Side-chain substitutions in a minibinder against GlgB

The target is the bacterial 1,4-alpha-glucan branching enzyme GlgB, which introduces the branch points in glycogen. The site spans strands, helical segments and a glycine-rich loop that carries a phenylalanine.

Target sequence: MVHGKGSLISKMAGDYWQKFANLRALYGYMWAHPGKKLLFMGGEIGQWNEWNHDRSLDWGLLDFPLHAGIRNLIRDLNGIYRNNPALHQVDFEPAGFEWMAADDAECSVVAFVRWSRDRSRAILYVGNFTPVVRHGYRIGVPMPGRYLERINTDSEYYGGSNVGNGFDPVYAEQVPAHGREWSVNLTLPPLAALYLEWIA

Starting sequence of the 83-residue binder: GEYTFEYEDYTAYVDIDPEEDDDGERYLHIRAPVYSDDPEEDAYVLAMAPRRPMTPEEQSPDFTLEDFAERYEENLELHIERL

Predicted starting complex, target first:
Amino acid sequence: MVHGKGSLISKMAGDYWQKFANLRALYGYMWAHPGKKLLFMGGEIGQWNEWNHDRSLDWGLLDFPLHAGIRNLIRDLNGIYRNNPALHQVDFEPAGFEWMAADDAECSVVAFVRWSRDRSRAILYVGNFTPVVRHGYRIGVPMPGRYLERINTDSEYYGGSNVGNGFDPVYAEQVPAHGREWSVNLTLPPLAALYLEWIA
Amino acid sequence: GEYTFEYEDYTAYVDIDPEEDDDGERYLHIRAPVYSDDPEEDAYVLAMAPRRPMTPEEQSPDFTLEDFAERYEENLELHIERL
Repeated sequence: MVHGKGSLISKMAGDYWQKFANLRALYGYMWAHPGKKLLFMGGEIGQWNEWNHDRSLDWGLLDFPLHAGIRNLIRDLNGIYRNNPALHQVDFEPAGFEWMAADDAECSVVAFVRWSRDRSRAILYVGNFTPVVRHGYRIGVPMPGRYLERINTDSEYYGGSNVGNGFDPVYAEQVPAHGREWSVNLTLPPLAALYLEWIA
Repeated sequence: GEYTFEYEDYTAYVDIDPEEDDDGERYLHIRAPVYSDDPEEDAYVLAMAPRRPMTPEEQSPDFTLEDFAERYEENLELHIERL
């Protein structure tokens, strides 16, 4: 009977998966938060030996699904950043950023909204920094209408568990949350970030 | 099942698969990589392959890929419009 060997492999895989999930969630936060986006050497392919000052990129890592997932995520983050003025037009003024749910000492969820200058475009960022899926999680939003999931760092294309809100828009409801009169009811993936684009 | 969906200058390669988990619950898995007609534009993947239970209607033997496509095309248009 070989009980112990199977358990060790399962534990190692979970730690490995969680490290990539955390890295994906970090990048999701960075691309939504105001300011410059920086990659450390090898970060676009998830190279984990970064404290080893060997300066060569390990391009062979692209043959592993989770490392390729990091590169795919950075590509998609760059795409939405480039093409959505809500994410870059107003970086250094209060008009471009609104907290919905701010992190606290034990808070597991962070949410804020980015606005374009003319306020015609908005992205709701939601980050879940725990390994627990949250169903029916209510986030206050600034506007009624629809919220479309554009980025999900837990997508299977990035090596995630593929938990999310799907293709269908989430409709804002007139249910107060986070000091707002309107809110959305979301599924939050584990160790992940979501971008939902507001559609009037 | 597989089909293509064209909207504006993009083509989505839509793949809709029923799946079953270890507890026997049936789920719908949707993948929809999107390609621009402009060869210089990066491929864009819109597949948020949601794991949701299939409805009884979706589990009917009479429910076709065309029925799925009709249900989801408006949502695919929304995603493509925001690219």

Every structure and binding outcome described here comes from computation, and none has been measured. Each trial makes one substitution in the template, meaning the best design so far.

The first trial puts tyrosine in place of Arg82 on the binder's helix. The arginine forms a salt bridge with target Glu197 and a backbone hydrogen bond with target Arg150. The substitution is computed to be unfavorable. The tyrosine cannot be placed reliably, so a poor fit of its large ring is only a guess.

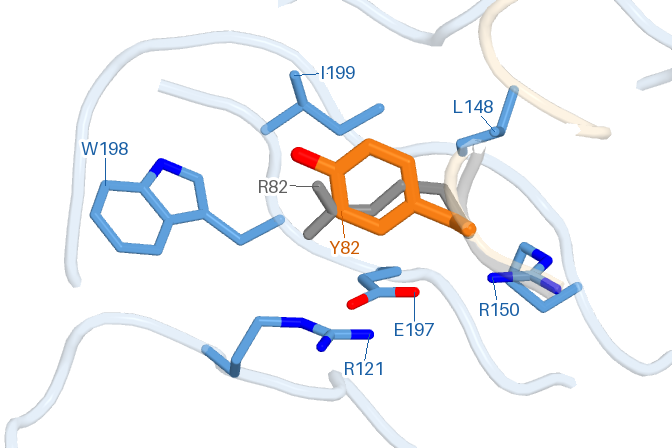
Tyrosine (orange) in place of Arg82 (gray), with target Arg121, Arg150 and Glu197 in blue. These views use one predicted model apiece and draw its polar contacts as dashes; the text follows the consensus of the predictions, so the two can differ.

Next comes histidine in place of Pro50, which lies on the binder's fourth strand against target Gly166. The modelled interaction gets much stronger, and this becomes the template. The histidine hydrogen bonds to the backbone of target Gly164 and lies along that loop through Phe167, although a few contacts elsewhere are lost. Glycines leave their backbone accessible, which probably suits a flat, polar ring.

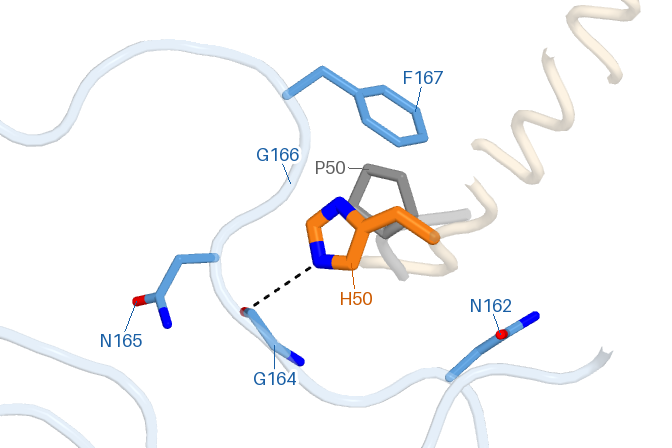
Histidine in place of Pro50, beside the target loop from Gly164 to Phe167.

Binder loop residue Tyr44 rests against target Arg75 and Asp76 and hydrogen bonds to both. With lysine in its place, the design is a far poorer predicted binder. The lysine finds no lasting partner, and a new salt bridge between binder Arg31 and target Glu156 does not compensate. The ring's packing and hydrogen bonds are likely missed, and target Arg75 may repel the added charge.

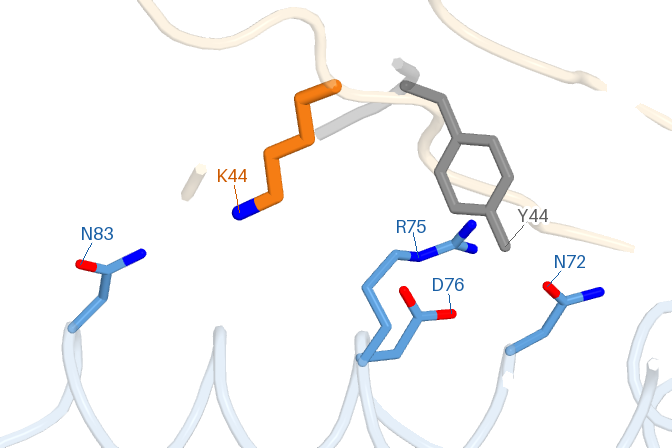
Lysine in place of Tyr44, near target Arg75 and Asp76.

On the binder's helix, isoleucine goes in place of Arg71, the salt-bridge partner of target Asp168. This is predicted to be damaging. Isoleucine makes no consistent contact with the target, presumably because it has neither the reach nor the charge to engage the aspartate.

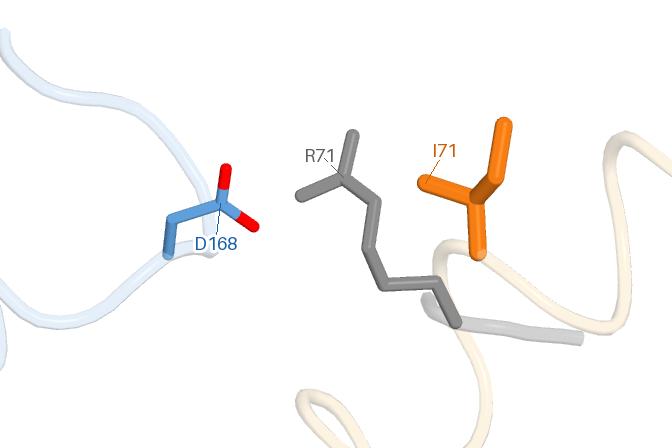
Isoleucine in place of Arg71, with target Asp168.

The following trial puts lysine in place of His50, the binder residue hydrogen bonded to the backbone of target Gly164. The modelled interaction gets much weaker, so histidine stays. Lysine touches only target Gly166, as proline did. A long, flexible polar chain apparently cannot reproduce the ring's fit along this loop.

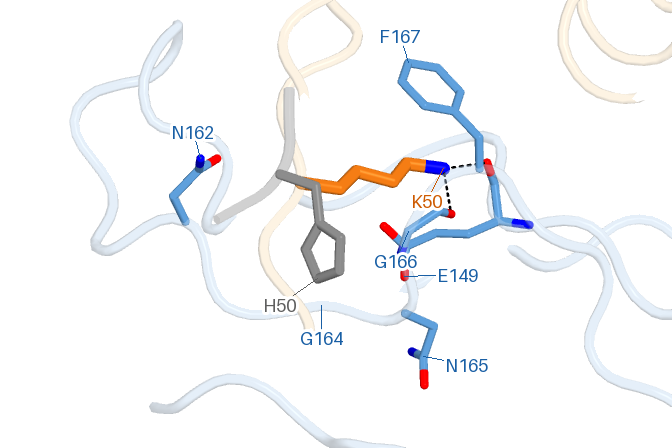
Lysine in place of His50, beside target Gly164, Gly166 and Phe167.

On the binder's third strand, lysine is tried in place of Pro33, which only grazes target Tyr157. The substitution is predicted to be advantageous and joins the template. Lysine now packs against that tyrosine, while binder Arg82 loses its packing with target Glu197. The lysine's methylene groups probably offer the ring more surface, and a strand may also be more regular without proline.

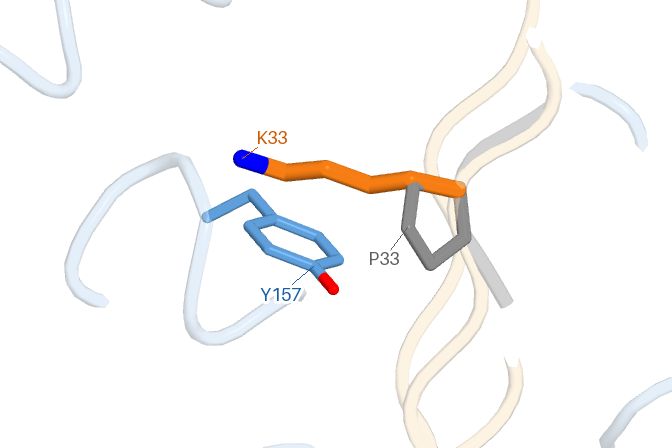
Lysine in place of Pro33, next to target Tyr157.

Leu78 on the binder's helix covers a nonpolar patch of target Leu148, Pro169 and Ile199. Tyrosine in its place gives a poorer predicted binder. It gains a hydrogen bond to target Arg146 but leaves Ile199, and binder Tyr44 loses its hold on target Asp76. The larger ring may shift how the binder sits.

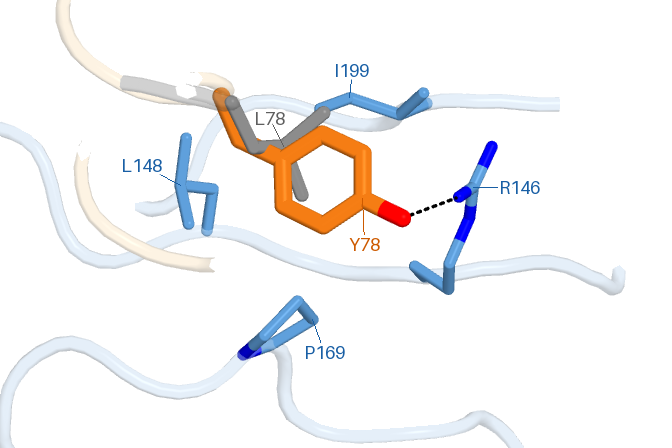
Tyrosine in place of Leu78, among target Arg146, Leu148, Pro169 and Ile199.

Leucine is then tried in place of binder Arg82, which pairs with target Glu197 but also lies against the like-charged target Arg121. Predicted binding is essentially unchanged, and the template keeps arginine. Leucine packs against target Arg150, Glu197 and Ile199. That packing, together with relief of charge repulsion, may offset the lost salt bridge.

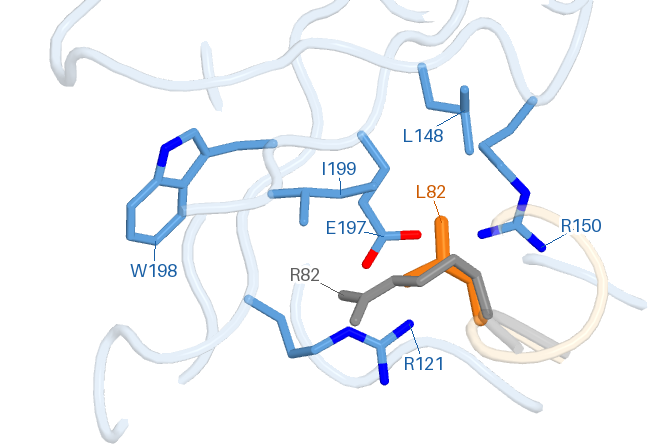
Leucine in place of Arg82, with target Arg121, Arg150, Glu197 and Ile199.

Another trial puts histidine in place of the same Arg82, again replacing the partner of target Glu197. It is predicted to be tolerated, with no gain to carry forward. Histidine retains the backbone hydrogen bond to target Arg150 and the contact with target Ile199, suggesting that the charge brings little net benefit here.

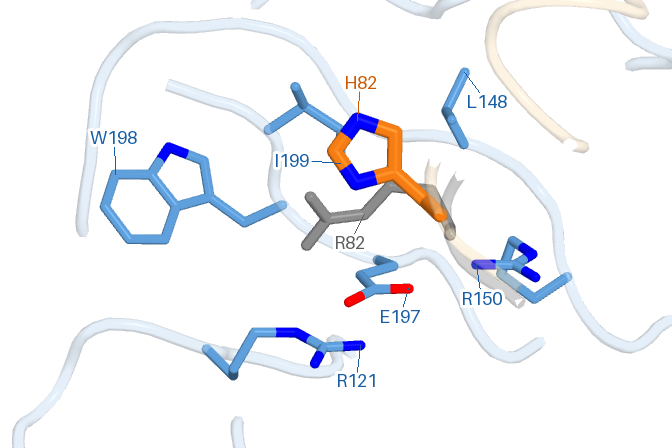
Histidine in place of Arg82, with target Arg150, Glu197 and Ile199.

Back at the patch of target Leu148, Pro169 and Ile199, glutamine goes in place of binder Leu78. The computed effect is about neutral, and leucine is retained. Glutamine gives up the packing for a hydrogen bond to target Arg146, seemingly an even trade. Tyrosine also makes that bond, which points to its bulk as the likelier problem.

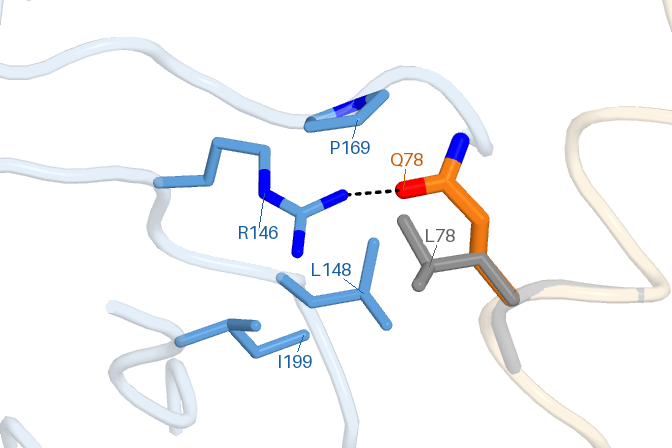
Glutamine in place of Leu78, near target Arg146, Leu148 and Pro169.

The next substitution is leucine in place of Tyr72, a binder helix residue touching target Phe167. It is computed to be favorable and enters the template. Leucine keeps the contact, and binder Asn75 and Leu76 now reach the phenylalanine too, while binder His79 stops packing against it. The smaller side chain plausibly lets the helix settle around the ring.

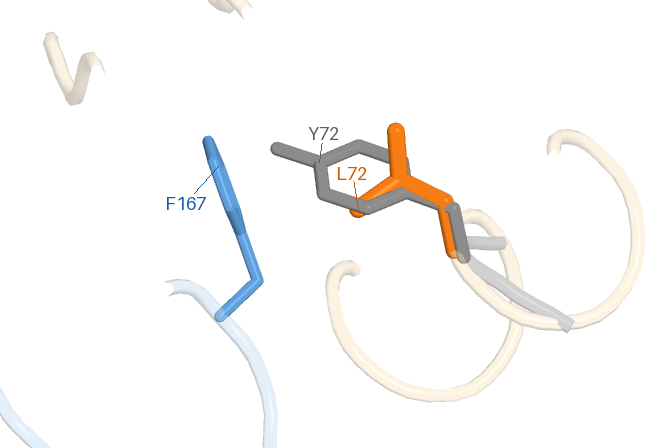
Leucine in place of Tyr72, against target Phe167.

On this template, histidine is tried again in place of binder Arg82, which now packs against target Arg150 and Ile199 while pairing with Glu197. The modelled interaction is about as strong as before, so arginine remains. The backbone hydrogen bond and the contact with target Ile199 survive, and again appear to be enough.

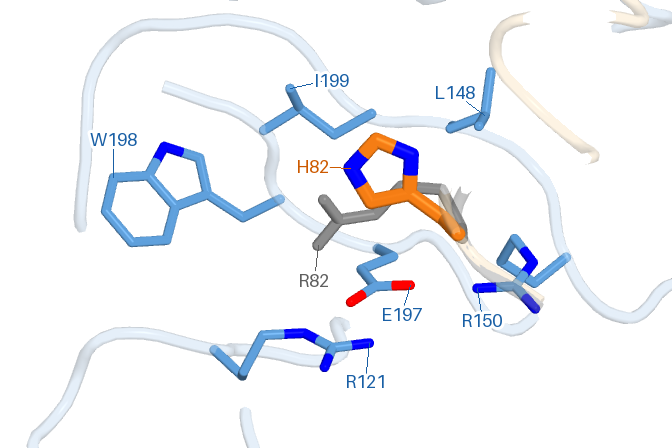
Histidine in place of Arg82, beside target Arg121, Arg150, Glu197 and Ile199.

Ala47, on the binder's fourth strand, touches target Tyr157. Leucine in its place makes little predicted difference and is not adopted. It touches the same tyrosine, as binder Arg31 now does, and binder His50 reaches target Phe167. There seems to be room for a larger side chain, but little reward for it.

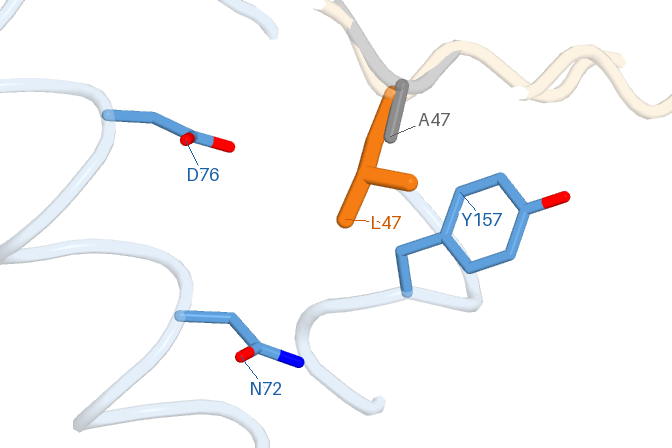
Leucine in place of Ala47, with target Asn72, Asp76 and Tyr157.

Phenylalanine goes in place of His79, a binder helix residue that touches target Leu148 and hydrogen bonds to the backbone of target Phe167. The substitution is predicted to be tolerated without benefit, leaving the template as it is. The new ring contacts target Leu148, Glu149, Arg150 and Phe167. Broader packing may balance the loss of the histidine's hydrogen bond and of another between binder His29 and target Asn162.

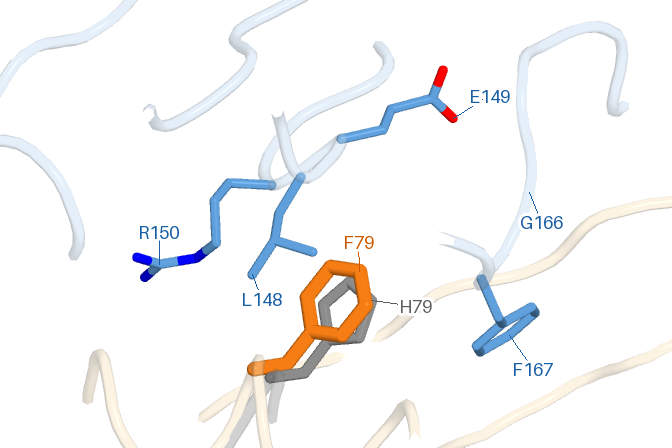
Phenylalanine in place of His79, among target Leu148, Glu149, Arg150 and Phe167.

On the binder's fourth strand, tyrosine is put in place of Met48, which leans on target Phe167. The modelled interaction gets weaker. Yet the tyrosine keeps that contact and adds hydrogen bonds to target Glu149 and the backbone of target Gly166, so the contacts do not explain the result.

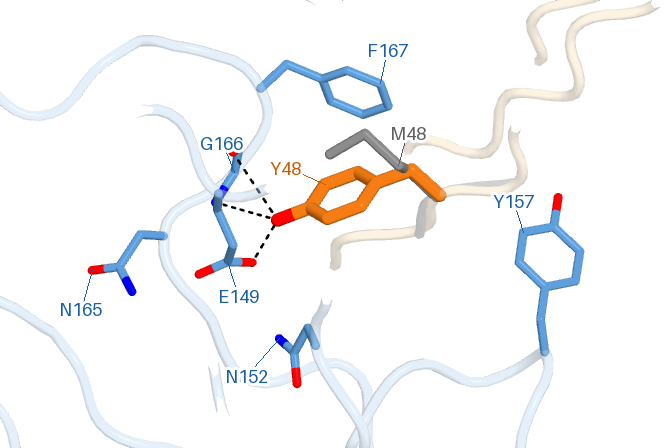
Tyrosine in place of Met48, near target Glu149, Gly166 and Phe167.

Alanine is tried in place of Leu76, one of the binder helix residues around target Phe167. This is computed to be unfavorable. Alanine still touches the ring, but binder Ile30 and Leu72 lose contact with it while binder Val14 and His79 gain it. Removing the leucine's bulk probably rearranges the pocket into a poorer fit.

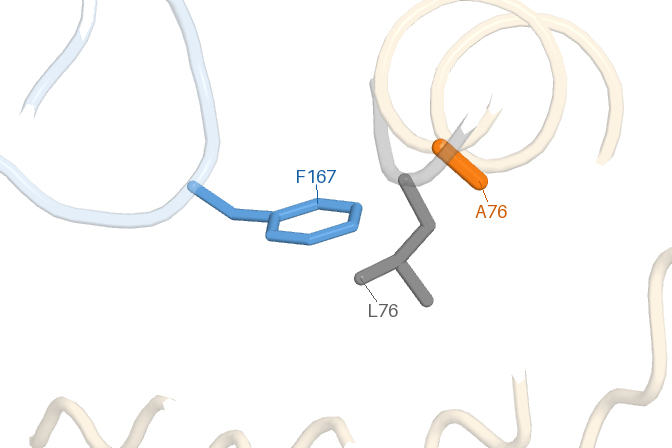
Alanine in place of Leu76, next to target Phe167.

The best design carries histidine in place of Pro50, lysine in place of Pro33 and leucine in place of Tyr72. It is a far better predicted binder than the starting design, and its interface is modelled with confidence.

Final sequence: GEYTFEYEDYTAYVDIDPEEDDDGERYLHIRAKVYSDDPEEDAYVLAMAHRRPMTPEEQSPDFTLEDFAERLEENLELHIERL

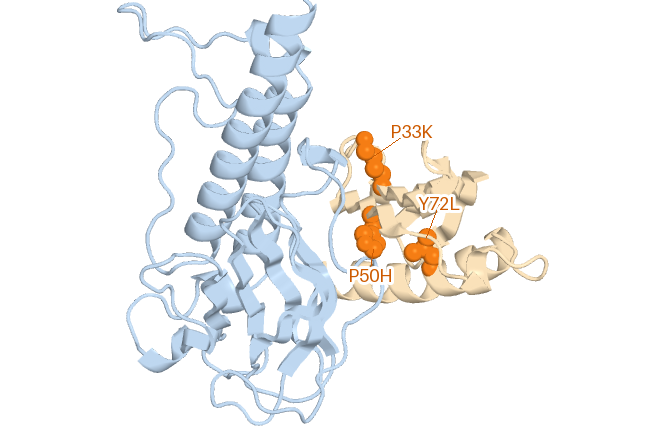
The final complex, with the target pale blue, the binder pale orange and the substituted Lys33, His50 and Leu72 side chains as orange spheres.

For this target, the predictions favor a binder that surrounds target Phe167 with mostly aliphatic side chains, here Ile30, Ala32, Met48, Leu72 and Leu76. The largest effects involve two polar rings on the binder: His50, which hydrogen bonds to the backbone of the glycine-rich loop, and Tyr44, which engages target Arg75 and Asp76. The models also prefer binder Lys33 against target Tyr157, and binder Arg71 within reach of target Asp168.

Other binder positions are more forgiving, accepting alanine or leucine at 47, leucine or glutamine at 78, histidine or phenylalanine at 79, and arginine, leucine or histidine at 82. The predictions argue against tyrosine at binder positions 48, 72, 78 and 82, even where it adds hydrogen bonds. They also disfavor proline at 33 or 50, lysine at 44 or 50, isoleucine at 71, and trimming Leu76 to alanine.